Scientist: The target is 5-formyltetrahydrofolate cyclo-ligase from Mycobacteriaceae.

Target sequence: MLEAKGVDAKVAILTKPALRVRILAARRALTQVERAAETRSLQTQVIDVTAGAGTVAAYIPVGSEPGAARGAVPLLDALTGVRILVPIARSGLPMHWAEYRPGELVAAPFGLREPPPPWLPPESIAEATVLLVPALAVDHDGNRLGRGAGFYDRALPLAGADARLVAVVRDDEVLDAIPAEPHDVPMTHALTPGRGLIRLGRGSGKDRAGRREGPGMTQPT

Starting minibinder sequence: SERELEKEALLDFIQDSIENFLGRYEDDDKVNYEKVDKKLADQLIKSLMMAIEMFEKGENWIQFLQ

Folding the sequences together gives this model.
Amino acid sequence: MLEAKGVDAKVAILTKPALRVRILAARRALTQVERAAETRSLQTQVIDVTAGAGTVAAYIPVGSEPGAARGAVPLLDALTGVRILVPIARSGLPMHWAEYRPGELVAAPFGLREPPPPWLPPESIAEATVLLVPALAVDHDGNRLGRGAGFYDRALPLAGADARLVAVVRDDEVLDAIPAEPHDVPMTHALTPGRGLIRLGRGSGKDRAGRREGPGMTQPT
Amino acid sequence: SERELEKEALLDFIQDSIENFLGRYEDDDKVNYEKVDKKLADQLIKSLMMAIEMFEKGENWIQFLQ
């Protein structure tokens, strides 16, 4: 019955679980060449957005995530002149943080790698002025689709009020709409390999589309 | 169904975990299985088995996603 609803697959992904499965499948369909090209483009964008930030909260891309291509310089190794905090996630605990240093990762649960102890408390996220937040998708209102465990949903309220909250997604993962949860912290920006930094929020897409020169009174919006 | 979609998410998580782990032992897209740290592989298997058991029992295995 529901399968015959006449709605295309994108509209049928109104539930978060269905949307996650679709996006993850699309990510896994990319070739290694495509992944490497995206990683190179994303490195340029991440360097630009983090320049001069002081402290950056980021994550170590893995698997099919943008920036995880093998054979490329690890995404975070391309950042210089900034202090990098990455998450330490453990079931039943709030997300902790650790300083990232190239070549200083140890084994973590589920086949991951992470910086060794000592770890920093959850409140350390407030030190970051730019946060690179993993996401499967983001919409123009700043609603973020994560993998469902809620680590970032619980961590982001501790971020600095003026911090840039940057969802890192692929170009086609900036969607028209994602189901919103009450009290989720909205992303302020998206970062994609091909489009770079995109401001999110009411009217952000129209602002980009309508800008041919500086703002003018006759410019449609 | 919700249960079927959750199972697909679990399978993706398992695949991602194994690929991330084995990726540390790859050279030119080929895994050198002789270099694989067997103790860490056992730890990964135990962790994945725990997630599978939680899924089967209807428990919150999603807490392991980052």

All structures and binding changes here come from computed predictions, not measurements.

Is binding gained or reduced with R24Q, in the binder's first helix?

Colleague: Gained, by a large predicted margin. Binder Arg24 lies against target Arg113, putting two positive charges together. Gln24 keeps that contact and adds a hydrogen bond to the backbone of target Gly111. Relief of the repulsion is probably the main benefit. This variant becomes the running best.

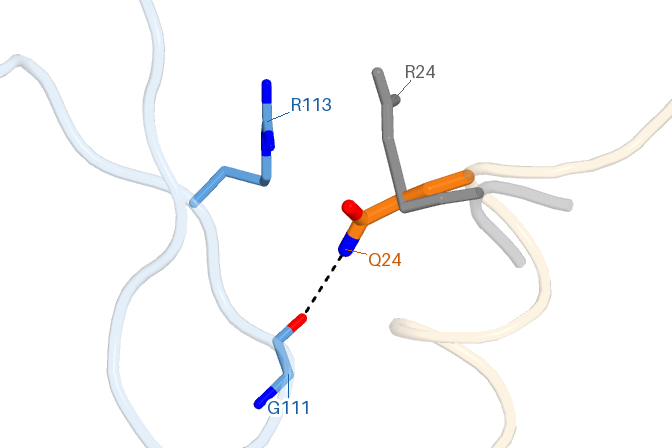
R24Q beside target Gly111 and Arg113, with the old side chain in gray, the new one in orange and target residues in blue. Throughout, dashed lines are the polar contacts of just the one model drawn; some don't hold up in repeat predictions, and the text doesn't count them.

Scientist: F13Y, in the same helix, would impair recognition of the target. True?

Colleague: True, predicted recognition is severely impaired. Binder Phe13 rests against target Phe110, but with tyrosine the binder cannot be placed reliably, so its new contacts are unknown. The added hydroxyl may be unwelcome in a close hydrophobic fit. Phe13 stays.

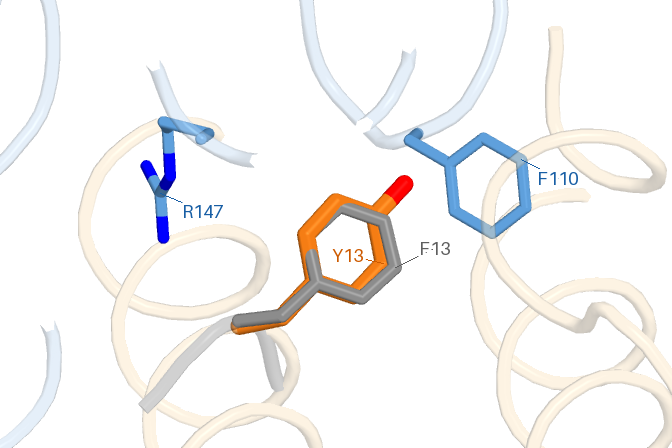
F13Y, with the variant laid onto the earlier design's pose, near target Phe110 and Arg147.

Scientist: Tell me if A9M, also in the first helix, compromises binding.

Colleague: It doesn't; it is predicted to strengthen it. Binder Ala9 only grazes target Val21, whereas Met9 reaches Arg20, Val21 and Leu24 along a target helix. The long, flexible, nonpolar side chain seems to fill space that alanine leaves empty. Elsewhere, binder Glu26 regains packing against target Arg70 that disappears with R24Q. A9M joins the running best.

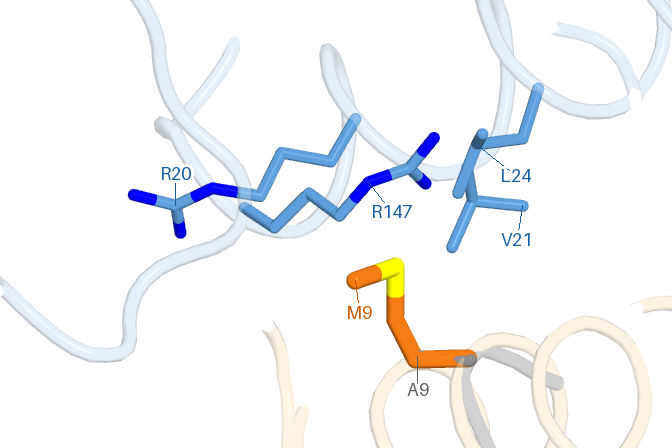
A9M with target Arg20, Val21, Leu24 and Arg147.

Scientist: True or false: D29E, in the loop between the binder's helices, strengthens binding.

Colleague: False; modelled binding is essentially unchanged. Neither aspartate nor glutamate makes a lasting contact with the target here, so lengthening the side chain while keeping its charge probably has little to act on. The mutation is not kept.

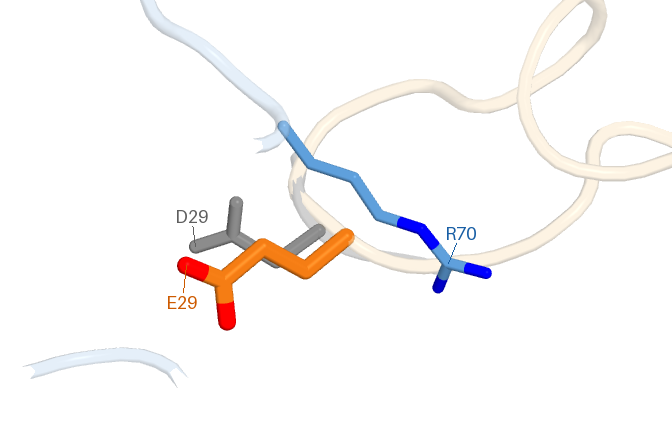
D29E shown with target Arg70.

Scientist: If the running best acquires Q66D, at the tip of its tail, which direction would binding move?

Colleague: Probably nowhere; the prediction stays flat. Binder Gln66 sits against target Ala89, while Asp66 only brushes target Arg147, Ala149 and Phe151. The acid forms no salt bridge with that arginine, and the Ala89 contact appears dispensable. The running best keeps Gln66.

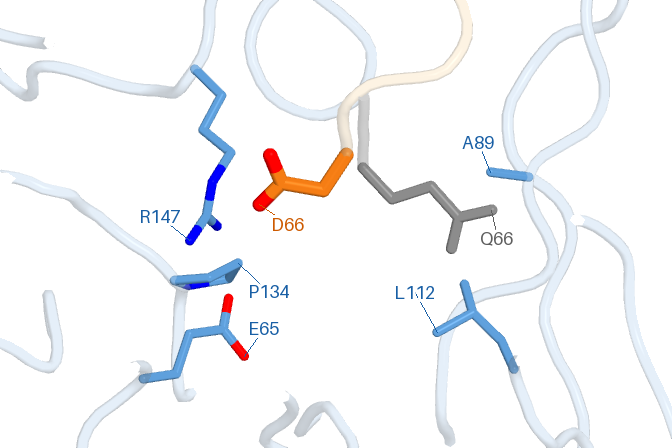
Q66D with target residues including Ala89, Leu112 and Arg147.

Scientist: Choose one label for D16H, in the first helix: beneficial, detrimental or neutral.

Colleague: Detrimental, according to the prediction. Binder Asp16 forms a salt bridge with target Arg28, touches target Gly63 and hydrogen-bonds to the backbone of target Ser64. His16 still meets all three, but makes neither polar interaction, and binder Glu26 loses its packing against target Arg70. A mostly uncharged ring is likely a poor substitute for a carboxylate beside arginine. Asp16 stays.

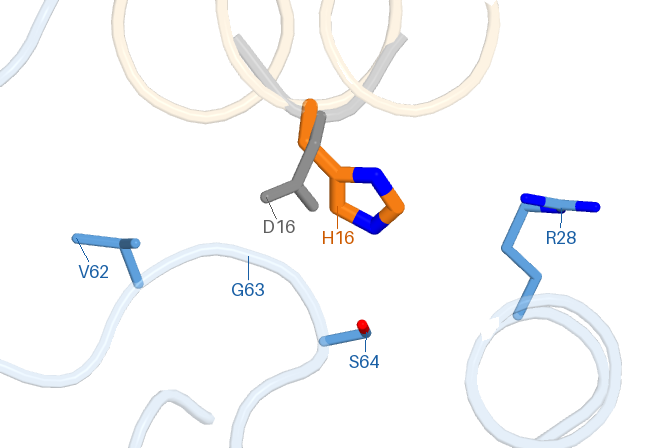
D16H beside target Arg28, Val62, Gly63 and Ser64.

Scientist: Is binding gained or reduced with F64Q, in the binder's tail?

Colleague: Reduced, and the predicted drop is large. Binder Phe64 lies against target Phe110, whereas Gln64 merely skims target Ser91. Its neighbours let go too: binder Gln63 loses its hydrogen bond and packing with target Ser91, and binder Gln66 leaves target Ala89. This suggests that the aromatic ring anchors the tail. The mutation is dropped.

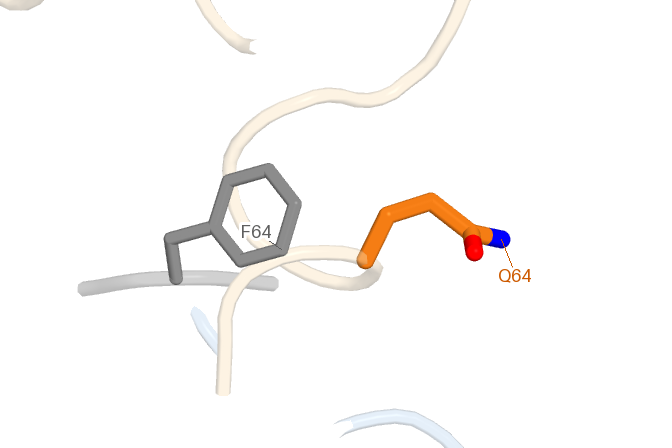
F64Q, with the old binder laid onto the new pose and no target residue near enough to be drawn.

Scientist: Suppose I say that L44K, in the second helix, would impair recognition. Is that true?

Colleague: It is; recognition is expected to suffer badly. Binder Leu44 is another hydrophobic partner of target Phe110. The lysine variant has no dependable modelled placement, so I can't describe its contacts. A plausible cause is the cost of burying a charge where leucine offers a nonpolar surface. Leu44 remains.

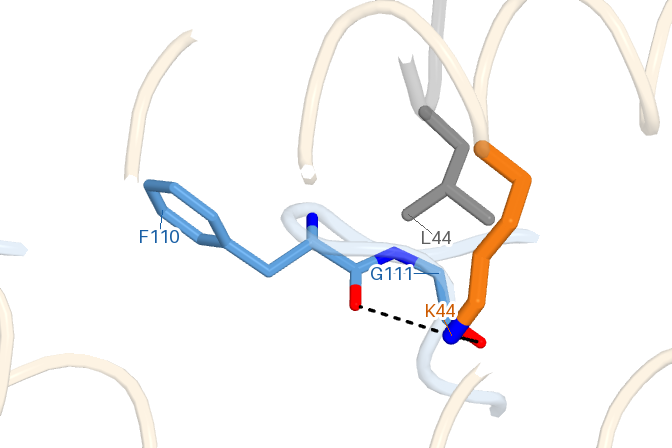
L44K near target Phe110 and Gly111.

Scientist: Tell me whether L65F, in the tail, compromises binding.

Colleague: Yes, predicted binding is heavily compromised. Both leucine and phenylalanine lean on target Arg147. The variant even gains a salt bridge from binder Asp16 to that arginine, and a contact from binder Ile62 to target Ala149. The contacts therefore don't explain the loss, though the larger, rigid ring may fit less well. The running best keeps Leu65.

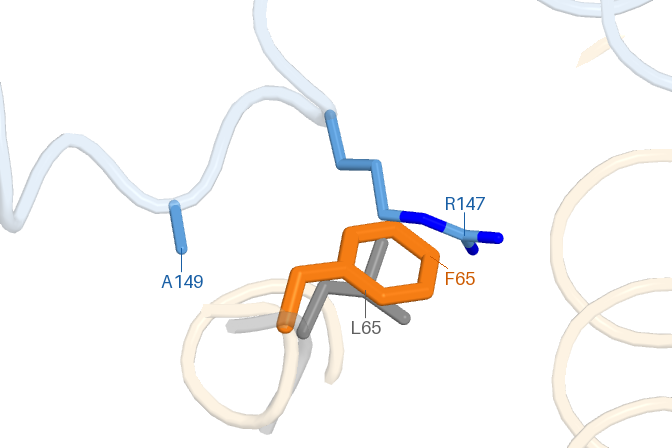
L65F beside target Arg147 and Ala149.

Scientist: True or false: N20Y, in the first helix, strengthens binding.

Colleague: False; computed binding gets weaker. Binder Asn20 touches target Val62 and hydrogen-bonds to the backbone of target Gly111. Tyr20 spreads across target Val62, Gly111, Leu112 and Arg113, but lacks that bond. A compact amide that pairs with the backbone apparently suits this spot better than a broad ring. Asn20 stays.

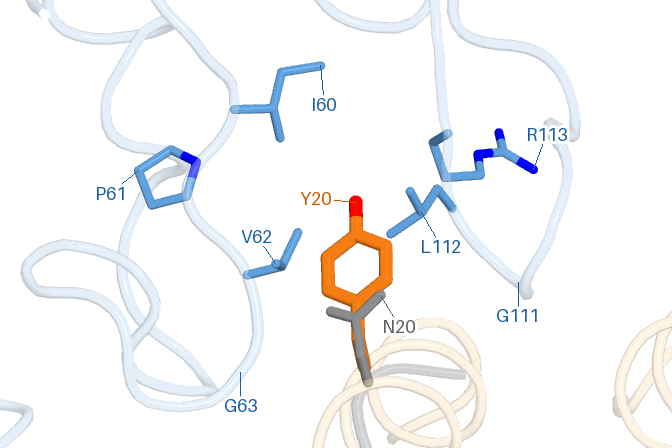
N20Y among target residues including Val62, Gly111, Leu112 and Arg113.

Scientist: Imagine the running best acquires S47E, in the second helix. Which way would binding move?

Colleague: Upward, the prediction says. Binder Ser47 touches only target Phe110. Glu47 keeps that contact, extends to target Pro109 and hydrogen-bonds to the Phe110 backbone. Its extra length probably supplies packing surface while bringing a hydrogen-bond acceptor within reach of the main chain. S47E is carried forward with R24Q and A9M.

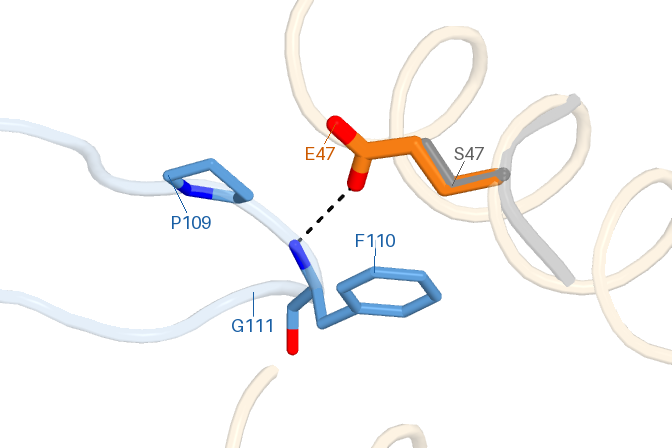
S47E beside target Pro109, Phe110 and Gly111.

Scientist: Which label fits L5A, near the start of the first helix: beneficial, detrimental or neutral?

Colleague: Neutral, as modelled. Binder Leu5 covers target Pro17, Ala18 and Val21. Ala5 reaches only Pro17, and binder Met9 also loses touch with target Val21. Packing at this end of the helix seems to contribute little, but trimming it brings no advantage, so Leu5 is retained.

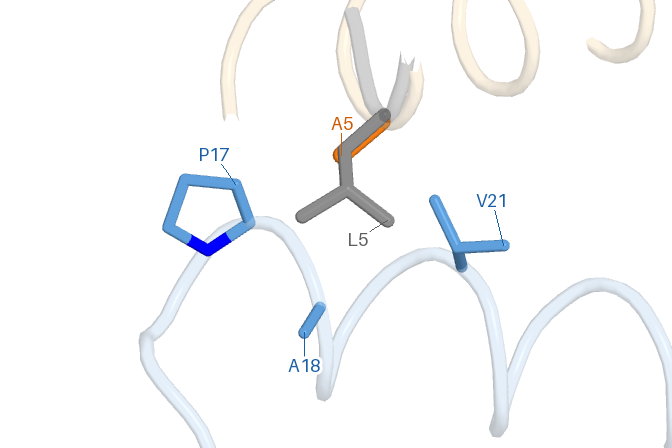
L5A with target Pro17, Ala18 and Val21.

Scientist: Is binding gained or reduced with Q24N, further along that helix?

Colleague: Neither; it is predicted to stay about the same. The shorter Asn24 still touches target Arg113 but loses the hydrogen bond to target Gly111. Binder Asn20 gains a hydrogen bond to the backbone of target Gly63, while binder Asp16 loses its contacts with target Gly63 and Ser64, and binder Asp12 its backbone hydrogen bond with target Arg28. That either neutral amide serves suggests the first step's gain comes mostly from removing the positive charge. Gln24 stays.

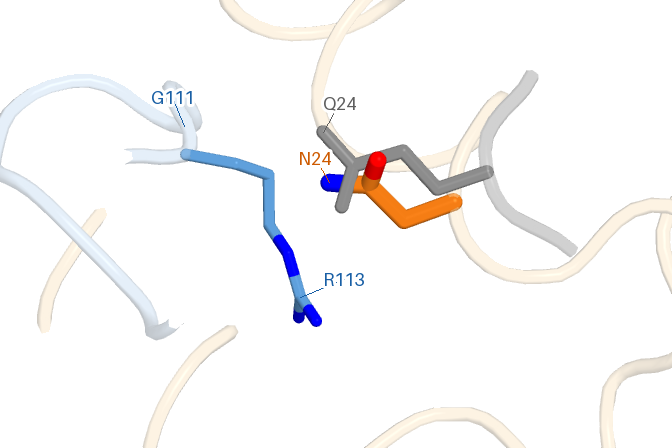
Q24N beside target Gly111 and Arg113.

Scientist: D12Y, in the middle of the first helix, would impair recognition. True?

Colleague: Not true; predicted recognition holds steady. Binder Asp12 touches target Leu24 and has both a salt bridge and a backbone hydrogen bond with target Arg28. Tyr12 trades those polar links for packing across target Leu24, Ala25 and Arg28. Binder Gln15 gains a hydrogen bond to that arginine, while binder Asp16 loses its bond to target Ser64. The gains and losses may simply cancel. The running best keeps Asp12.

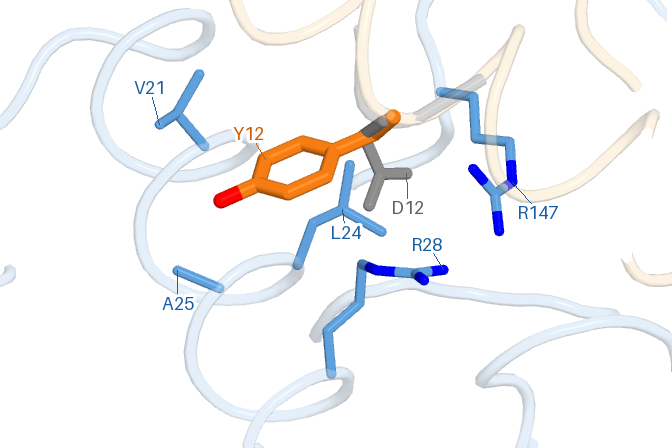
D12Y with target residues including Leu24, Ala25 and Arg28.

Scientist: Tell me if Q66V, at the tip of the tail, compromises binding.

Colleague: No, binding is expected to remain intact, with no real gain. Like glutamine, Val66 rests against target Ala89, and it also reaches target Phe151, while binder Ile62 picks up target Ala149. With an amide, an acid and a small hydrophobe all faring alike, this position probably matters little. The mutation is not adopted.

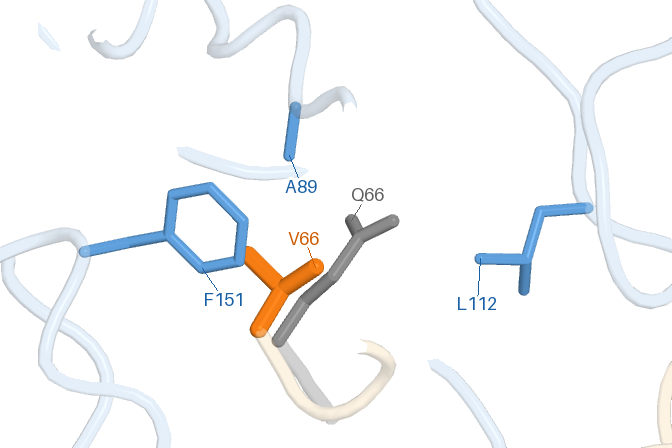
Q66V near target Ala89, Leu112 and Phe151.

Scientist: Which design ranks best overall?

Colleague: The one carrying A9M/R24Q/S47E. Its predicted binding is far better than the starting design's, and its interface is modelled with confidence.

Final sequence: SERELEKEMLLDFIQDSIENFLGQYEDDDKVNYEKVDKKLADQLIKELMMAIEMFEKGENWIQFLQ

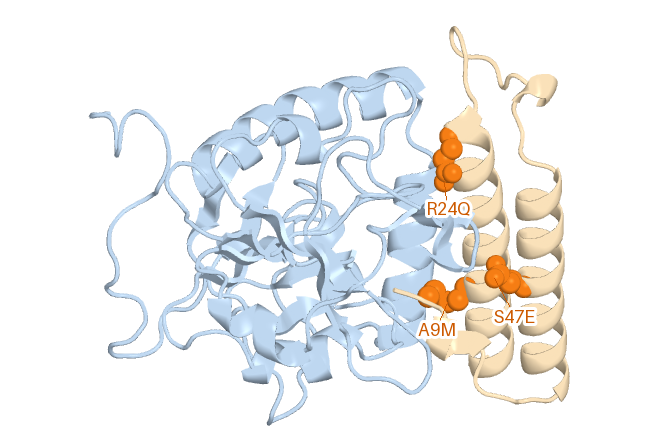
The whole final complex, with the target in pale blue, the binder in pale orange and the side chains changed by A9M/R24Q/S47E as orange spheres.

Scientist: What does this target want from a binder?

Colleague: The predictions favor a hydrophobic cradle around target Phe110, built from binder Phe13, Leu44 and Phe64, along with the untested Leu48. They also favor leucine at binder position 65 against target Arg147, and a long nonpolar side chain such as Met9 against the target helix bearing Val21 and Leu24.

Among polar residues, they favor binder Asp16 paired with target Arg28, binder Asn20 and Glu47 reaching the target backbone at Gly111 and Phe110, and a neutral amide at binder position 24. Binder positions 5, 12, 29 and 66 tolerate the mutations tried.

They argue against a positive charge beside target Arg113, added polarity at binder positions 13, 44 and 64, and rings at binder positions 16, 20 and 65. Touching more of the target does not by itself improve predicted binding; the side chain's shape and charge also appear to need to suit the site.